# Mutating a minibinder against a Frankia TetR regulator

A surface that mixes arginines with hydrophobic and hydroxyl-bearing side chains poses a chemical problem: a binder must cover the greasy parts without stranding polar groups away from water. Here that surface belonged to a TetR family transcriptional regulator from an unclassified Frankia, and the binder had 68 residues.

Target sequence: MTNPTGITAFRERLRTTVRGDLAQVAVELFLEHGFDAVTVDAIATAAGVSRSTFFRYFQTKEDAVLAHVEARGEQFRQAALARPAGEPALLAARNALTPLIEDMSRNRERSVAINGLIERTPSLRARRIDKQLVLRTMLADAMANRMATDPATDLRPALIAGVTLSVFEAAHTAWLSADDDTDLADLVDEAFVTVGAAFATAAVQP

Starting binder: MSKSDKRLADRAILMAVIQLYERNGIDIDEIDDEKLEKAEKALEEYEKSGYDGKKFLKLQEKLAELPE

The predicted pose of the binder on its target:
Amino acid sequence: MTNPTGITAFRERLRTTVRGDLAQVAVELFLEHGFDAVTVDAIATAAGVSRSTFFRYFQTKEDAVLAHVEARGEQFRQAALARPAGEPALLAARNALTPLIEDMSRNRERSVAINGLIERTPSLRARRIDKQLVLRTMLADAMANRMATDPATDLRPALIAGVTLSVFEAAHTAWLSADDDTDLADLVDEAFVTVGAAFATAAVQP
Amino acid sequence: MSKSDKRLADRAILMAVIQLYERNGIDIDEIDDEKLEKAEKALEEYEKSGYDGKKFLKLQEKLAELPE
Repeated sequence: MTNPTGITAFRERLRTTVRGDLAQVAVELFLEHGFDAVTVDAIATAAGVSRSTFFRYFQTKEDAVLAHVEARGEQFRQAALARPAGEPALLAARNALTPLIEDMSRNRERSVAINGLIERTPSLRARRIDKQLVLRTMLADAMANRMATDPATDLRPALIAGVTLSVFEAAHTAWLSADDDTDLADLVDEAFVTVGAAFATAAVQP
Repeated sequence: MSKSDKRLADRAILMAVIQLYERNGIDIDEIDDEKLEKAEKALEEYEKSGYDGKKFLKLQEKLAELPE
């Protein structure tokens, strides 16, 4: 009996597990030894796989680090799509951040360490920006779908996506530099309030 | 499913895939469908049993058979 959906899903689970392990081994080595000092061969050896196996999952060392960023972006996108259909789109986007905020808060030390690694490595900074652009587009499409509107003629989906991600990035940056007990959720909420006040001031000007 | 129990299942999958690559250099896409079905079924039985230890050992056996 052929069950292509079940076997396909299980193969994907296997691939995801290997990819996740390789990414984790890579990041641990990078944090211990520095990004430039760690070779693909060293990562492969530590993970118990061949060099060619590593390249089956990642084109570059940089991609192994950015796998964390990509996974968080996908988590956010899925959370946005899963919000109740009647929920206003901006509120849905804000609430979709909650699982991501909770995950990052549980792992603050790791979040700080990975951010530091990316910030001091120009090629990683460049790739993070590219991944964030992709996420913005995907979130805008999700918002257009939720709003049952054509993004070619309605600016709101793209604006909701852009504002939400800008708010999150500002709060996240502040959180990474703050005391260990600073609440990321509070910073995100404060950032939304700040943006709302700024727009209200701008709208009043003749 | 608790976080701890999900991590056990994922670790069993990870170990099997590492052995698959380490021993034989086998691509996941090349694994025999029949062996994959047996491993998938063993995983389902482990999860449905509430993570029974005997079912975990059976899962490990089926995962170890993938490269063979």

All structures and outcomes were obtained by computation, not by experiment.

## D10→Q, E47→L

Logged D10→Q and E47→L: predicted affinity worsened sharply. Both binder carboxylates had formed salt bridges with target R13, and the variant had no reliable pose. Leaving that arginine without a countercharge was the likely cost.

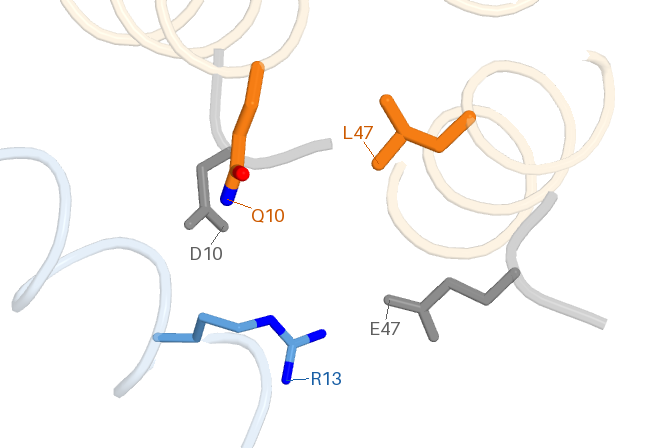
D10→Q and E47→L beside target R13, with old side chains gray, new ones orange and target residues blue. The close-ups each come from a single predicted structure, whose polar contacts are dashed; the description keeps to bonds found in a majority of the models.

## E22→Y, E37→N

Modelled binding after E22→Y and E37→N deteriorated. Binder E22 had only grazed target G48, while E37 had rested on target I7. The variant could not be placed with confidence, leaving the cause unclear.

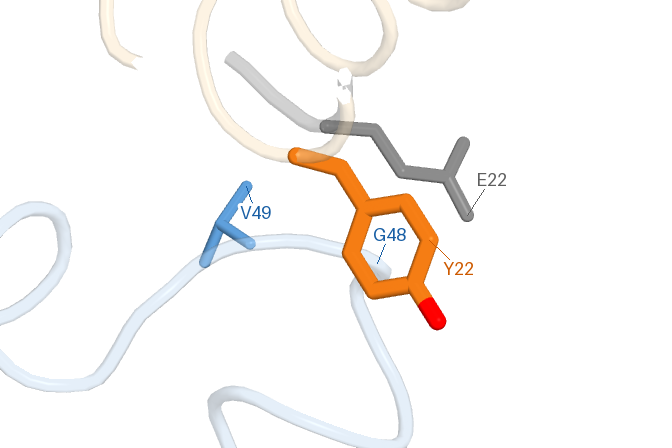
E22→Y, laid onto the earlier pose, near target G48 and V49.

## I28→W, D29→T, E37→Y

Predicted affinity for the I28→W, D29→T, E37→Y variant fell steeply. In the binder's loop, I28 had nestled against target R11, L14 and R15, and D29 had paired with R15. No dependable pose emerged; crowding, lost charge or disturbance of E37's contact with target I7 could have contributed.

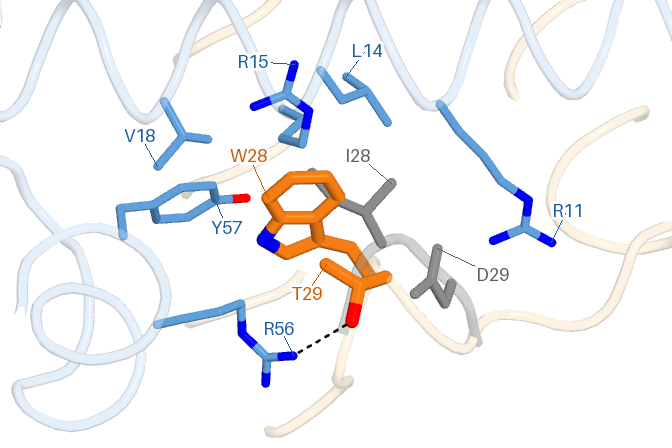
I28→W and D29→T among target R11, L14 and R15.

## I31→L, E37→L

After I31→L and E37→L, computed affinity was about the same. Binder L31 kept the backbone hydrogen bond to target R11, and L37 still met target I7, suggesting that neither original side chain was essential. The pose shifted, trading some contacts for others, and the starting design was retained.

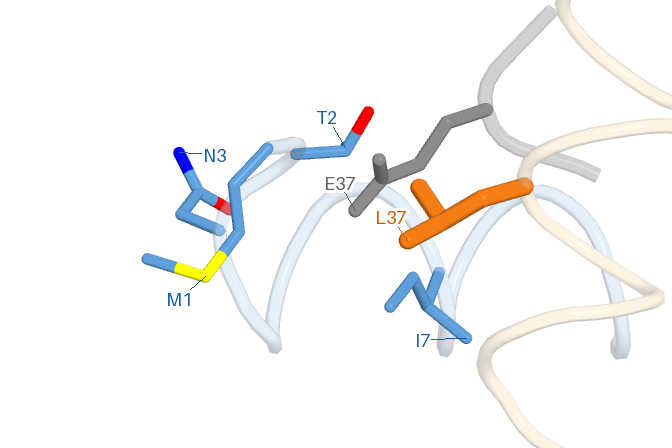
E37→L near target M1, T2, N3 and I7.

## I18→L, E47→S

With I18→L and E47→S, interaction was predicted to be disfavoured. Binder I18 had only skimmed target D21, A47 and G48, whereas E47 had paired with target R13. Lacking a trustworthy pose, the variant could not distinguish altered branching from lost charge.

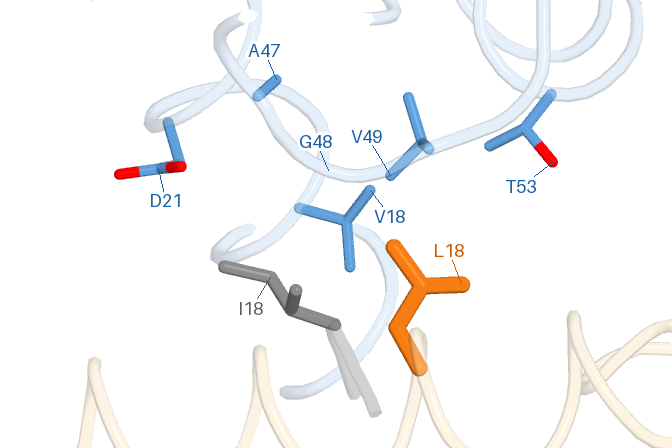
I18→L near target V18, D21, A47 and G48.

## I28→K, E37→I

Taken as a whole, the I28→K, E37→I variant was expected to bind far less tightly than the best design so far. Its placement was uncertain. Since position 37 had tolerated leucine, suspicion fell on the lysine, a positive charge where isoleucine had lain against target R11, L14 and R15.

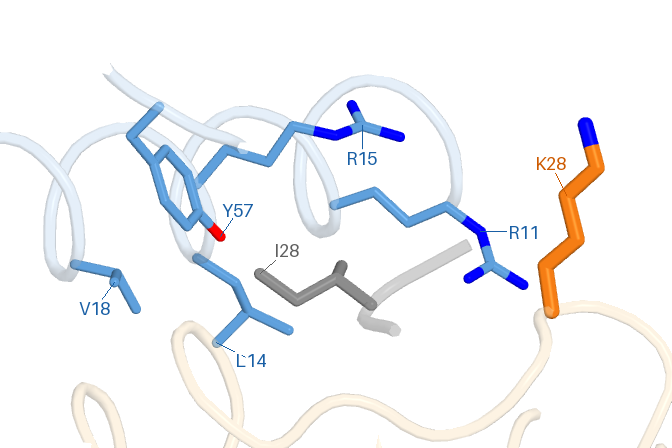
I28→K, laid onto the earlier pose, beside target R11, L14 and R15.

## R11→K, I18→V, E40→A

Logged binder R11→K, I18→V and E40→A: predicted affinity improved, and all three were carried forward. Binder V18 now packed against target V18, A40 kept target F10 while losing G6, and K11 brushed target T17. In the shifted pose, binder L14 left target D21 and gained target F10, R13 and L14. Smaller side chains may have let the helices settle more snugly.

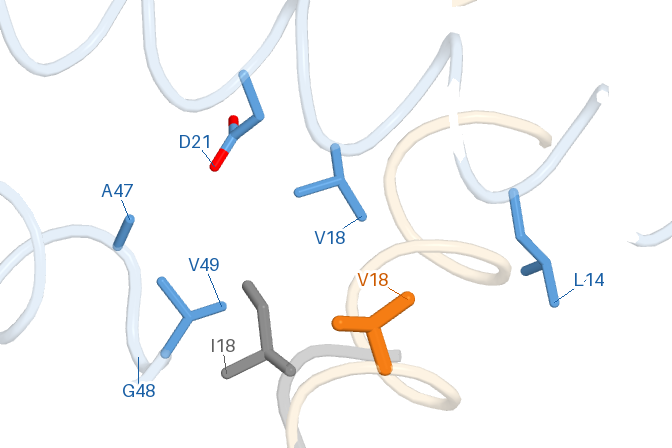
I18→V beside target L14, V18 and D21.

## E22→K, I28→M

Modelled binding after E22→K and I28→M deteriorated greatly, leaving no convincing pose. Binder E22 had by now been hydrogen-bonding to target S50 and T53, an acceptor role that lysine cannot fill. Methionine may also have fitted target L14 and R15 less well than isoleucine.

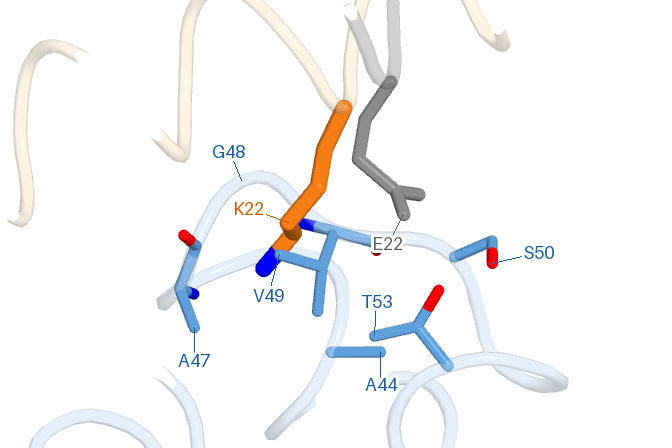
E22→K, laid onto the earlier pose, near target V49, S50 and T53.

## E22→I, D27→K, E37→R

Predicted affinity for the E22→I, D27→K, E37→R variant dropped heavily. The three binder acids had engaged target S50 and T53, R56, and T2, respectively. No pose was secure, but removing acceptors and adding positive charge plausibly clashed with this arginine-rich surface.

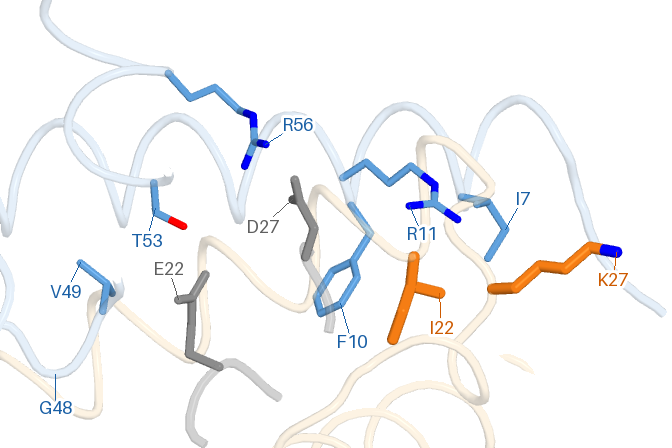
E22→I and D27→K, laid onto the earlier pose, with target V49, T53 and R56.

## E22→D, E34→D, E45→D

After E22→D, E34→D and E45→D, computed affinity was higher, and all three were kept. Binder D22 preserved the hydrogen bonds to target S50 and T53 and added packing against S50. Positions 34 and 45 made no lasting contact, so the shorter acid at 22 was the likeliest contributor, though it was not tested alone.

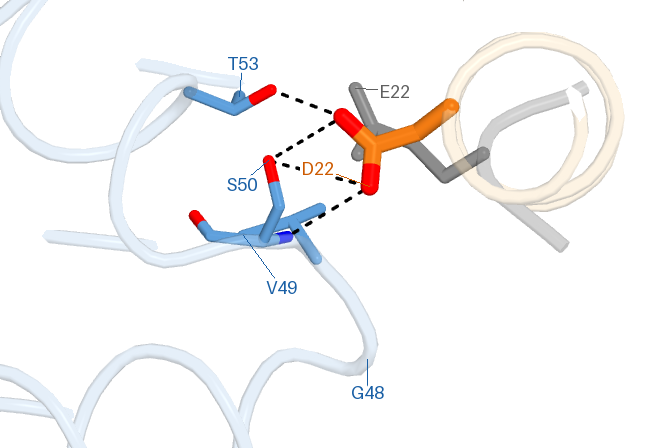
E22→D beside target V49, S50 and T53.

## D10→F, D22→H, A40→G

With D10→F, D22→H and A40→G, interaction was predicted to be strongly disfavoured. The mutations removed the countercharge for target R13, the carboxylate at target S50 and T53, and the methyl on target F10. Glycine may also have loosened the second helix, but no reliable pose was available to separate these effects.

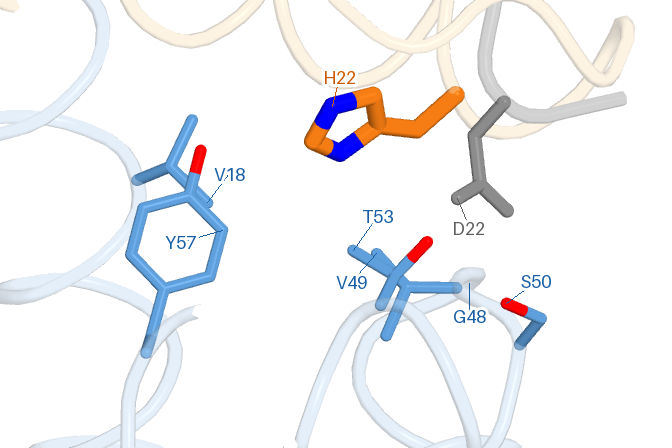
D22→H near target V49, S50 and T53.

## Q19→S, D22→I, E37→N

The Q19→S, D22→I, E37→N variant was expected to bind much less tightly than the best design so far. The pose shifted, and binder S19 lost glutamine's hydrogen bond to the target A47 backbone. Binder I22 lay against target G48 and V49 without bonding to S50 or T53, and N37 lost target T2. Packing apparently could not replace these polar contacts.

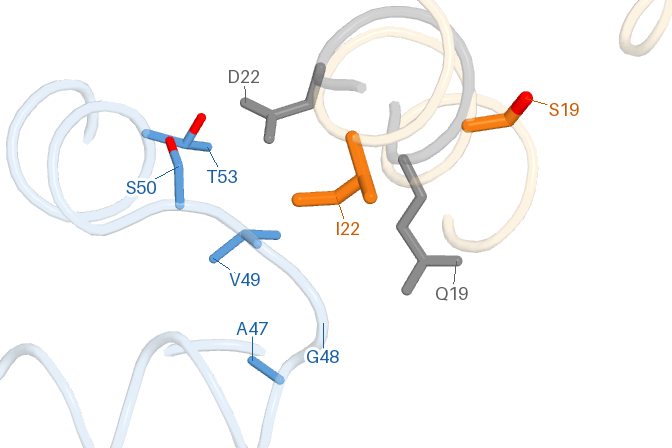
D22→I and Q19→S near target A47, G48, S50 and T53.

## D29→N, E30→D, L43→R

Logged D29→N, E30→D and L43→R: predicted affinity worsened markedly. Binder N29 made a backbone hydrogen bond to target R11 but lost the salt bridge to R15, while position 30 stayed marginal. Binder R43 still touched target F10 but sat near target R13, which lost its bridge to binder E47. Poorer charge matching probably explained the decline.

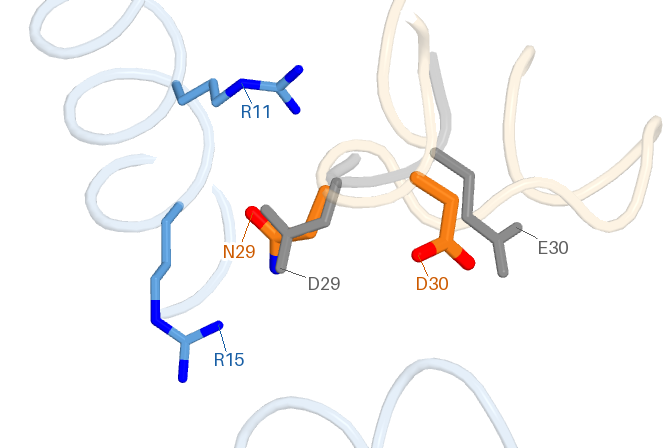
D29→N and E30→D beside target R11 and R15.

## L14→A, Q19→R, D22→A

Modelled binding after binder L14→A, Q19→R and D22→A deteriorated severely. The leucine had spanned target F10, R13, L14 and T17; alanine scarcely reached T17. The other mutations removed hydrogen bonds to target A47, S50 and T53, and the pose moved. The first helix seemed to have lost both hydrophobic and polar anchors.

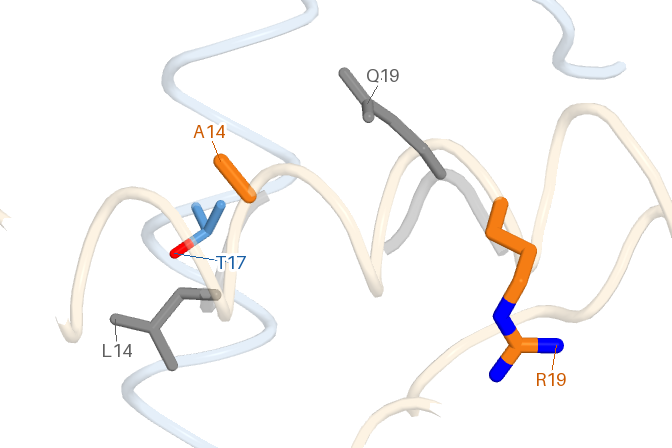
L14→A and Q19→R with target T17, the old binder laid onto the new pose.

## D27→F, I28→V

Predicted affinity for the D27→F, I28→V variant went up, and both mutations were adopted. Binder F27 exchanged a salt bridge with target R56 for packing across S52, T53 and R56, while binder D29 took over the bridge. Binder V28 packed less widely but retained target L14 and the backbone bond to target R11. The loop apparently gained aromatic contact without leaving R56 unpaired.

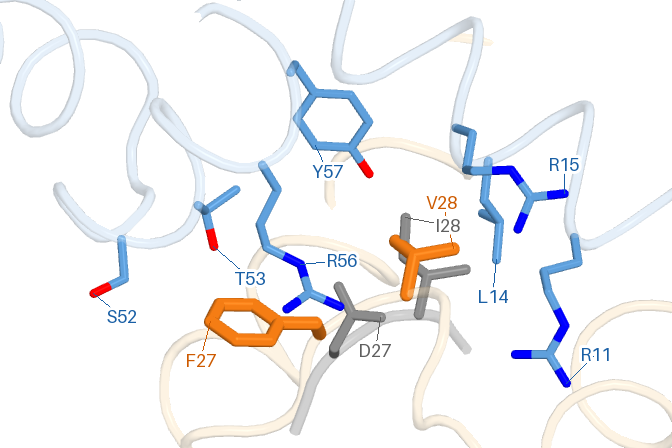
I28→V and D27→F among target R11, L14, S52, T53 and R56.

## V18→A, F27→Y, L36→G

After binder V18→A, F27→Y and L36→G, computed affinity was far lower. A18 hardly reached target L14 and V18, and G36 gave up leucine's packing against target I7, F10 and R11. Binder Y27 gained a hydrogen bond to target S52, but V28 and D29 lost their backbone bonds to target R11. The losses probably outweighed that gain.

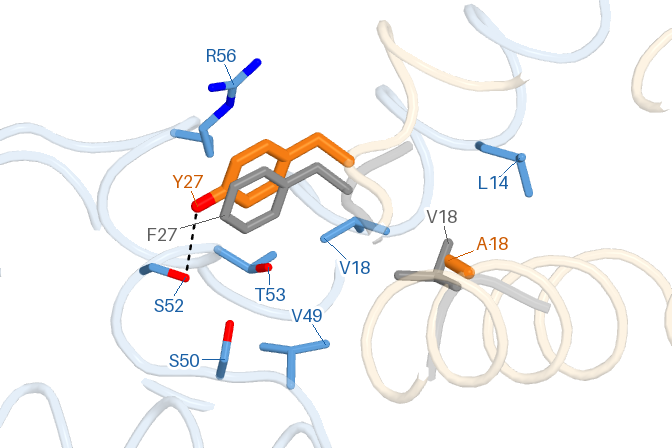
F27→Y and V18→A with target L14, V18, S52 and R56.

## Y21→F, N24→Q

With Y21→F and N24→Q, interaction was predicted to be essentially unaffected. Neither binder position held a persistent target contact immediately before or after mutation, which probably explained the tolerance. The mutations were not kept.

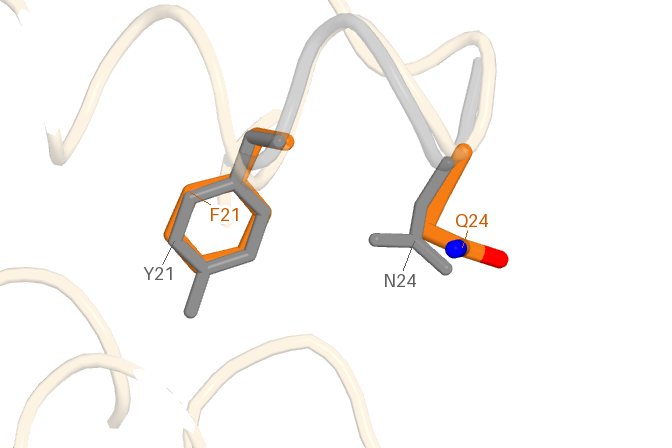
Y21→F and N24→Q, with no target residue close enough to draw.

## R7→E, A16→Y, K41→Q

The R7→E, A16→Y, K41→Q variant was expected to bind about as tightly as the best design so far. None of these binder positions steadily engaged the target. Elsewhere, binder L14 regained target R13 and binder K11 lost a hydrogen bond to target Q24. The variant was set aside.

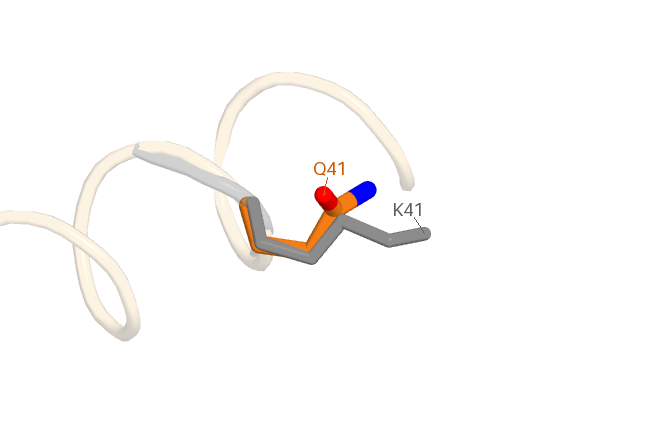
K41→Q, with no target residue close enough to draw.

## The resulting design

The overall best design carried R11→K, I18→V, E22→D, D27→F, I28→V, E34→D, E40→A and E45→D. It had a confidently modelled interface and was predicted to bind far better than the start.

Final binder: MSKSDKRLADKAILMAVVQLYDRNGIFVDEIDDDKLEKAAKALEDYEKSGYDGKKFLKLQEKLAELPE

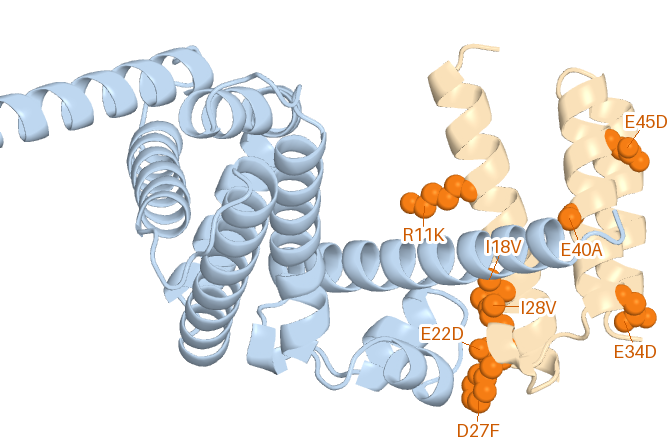
The whole final complex, with the target pale blue, the binder pale orange and side chains that differ from the start as orange spheres.

The predictions favoured a hydrophobic centre: binder L14, M15, V17 and V18 along the target helix from F10 to D21, L36 against target I7 and F10, and small A39 and A40 over F10. In the binder's loop they favoured aromatic F27 against target R56, a compact branched residue at 28, and backbone hydrogen bonds to target R11.

Around that centre, they favoured acids facing arginines, with binder D10 at target R13, D29 at R15 and R56, and D33 at R11. The target loop was best met by a short carboxylate at binder position 22, with Q19 bonding to the nearby target A47 backbone. Because mutations came in groups, these individual roles remained inferences. On that evidence, the changes to avoid were neutralising the acids at 10, 22 or 29, placing positive charge near target arginines, putting long or bulky residues at 28, and trimming binder positions 14, 18 or 36 to alanine or glycine.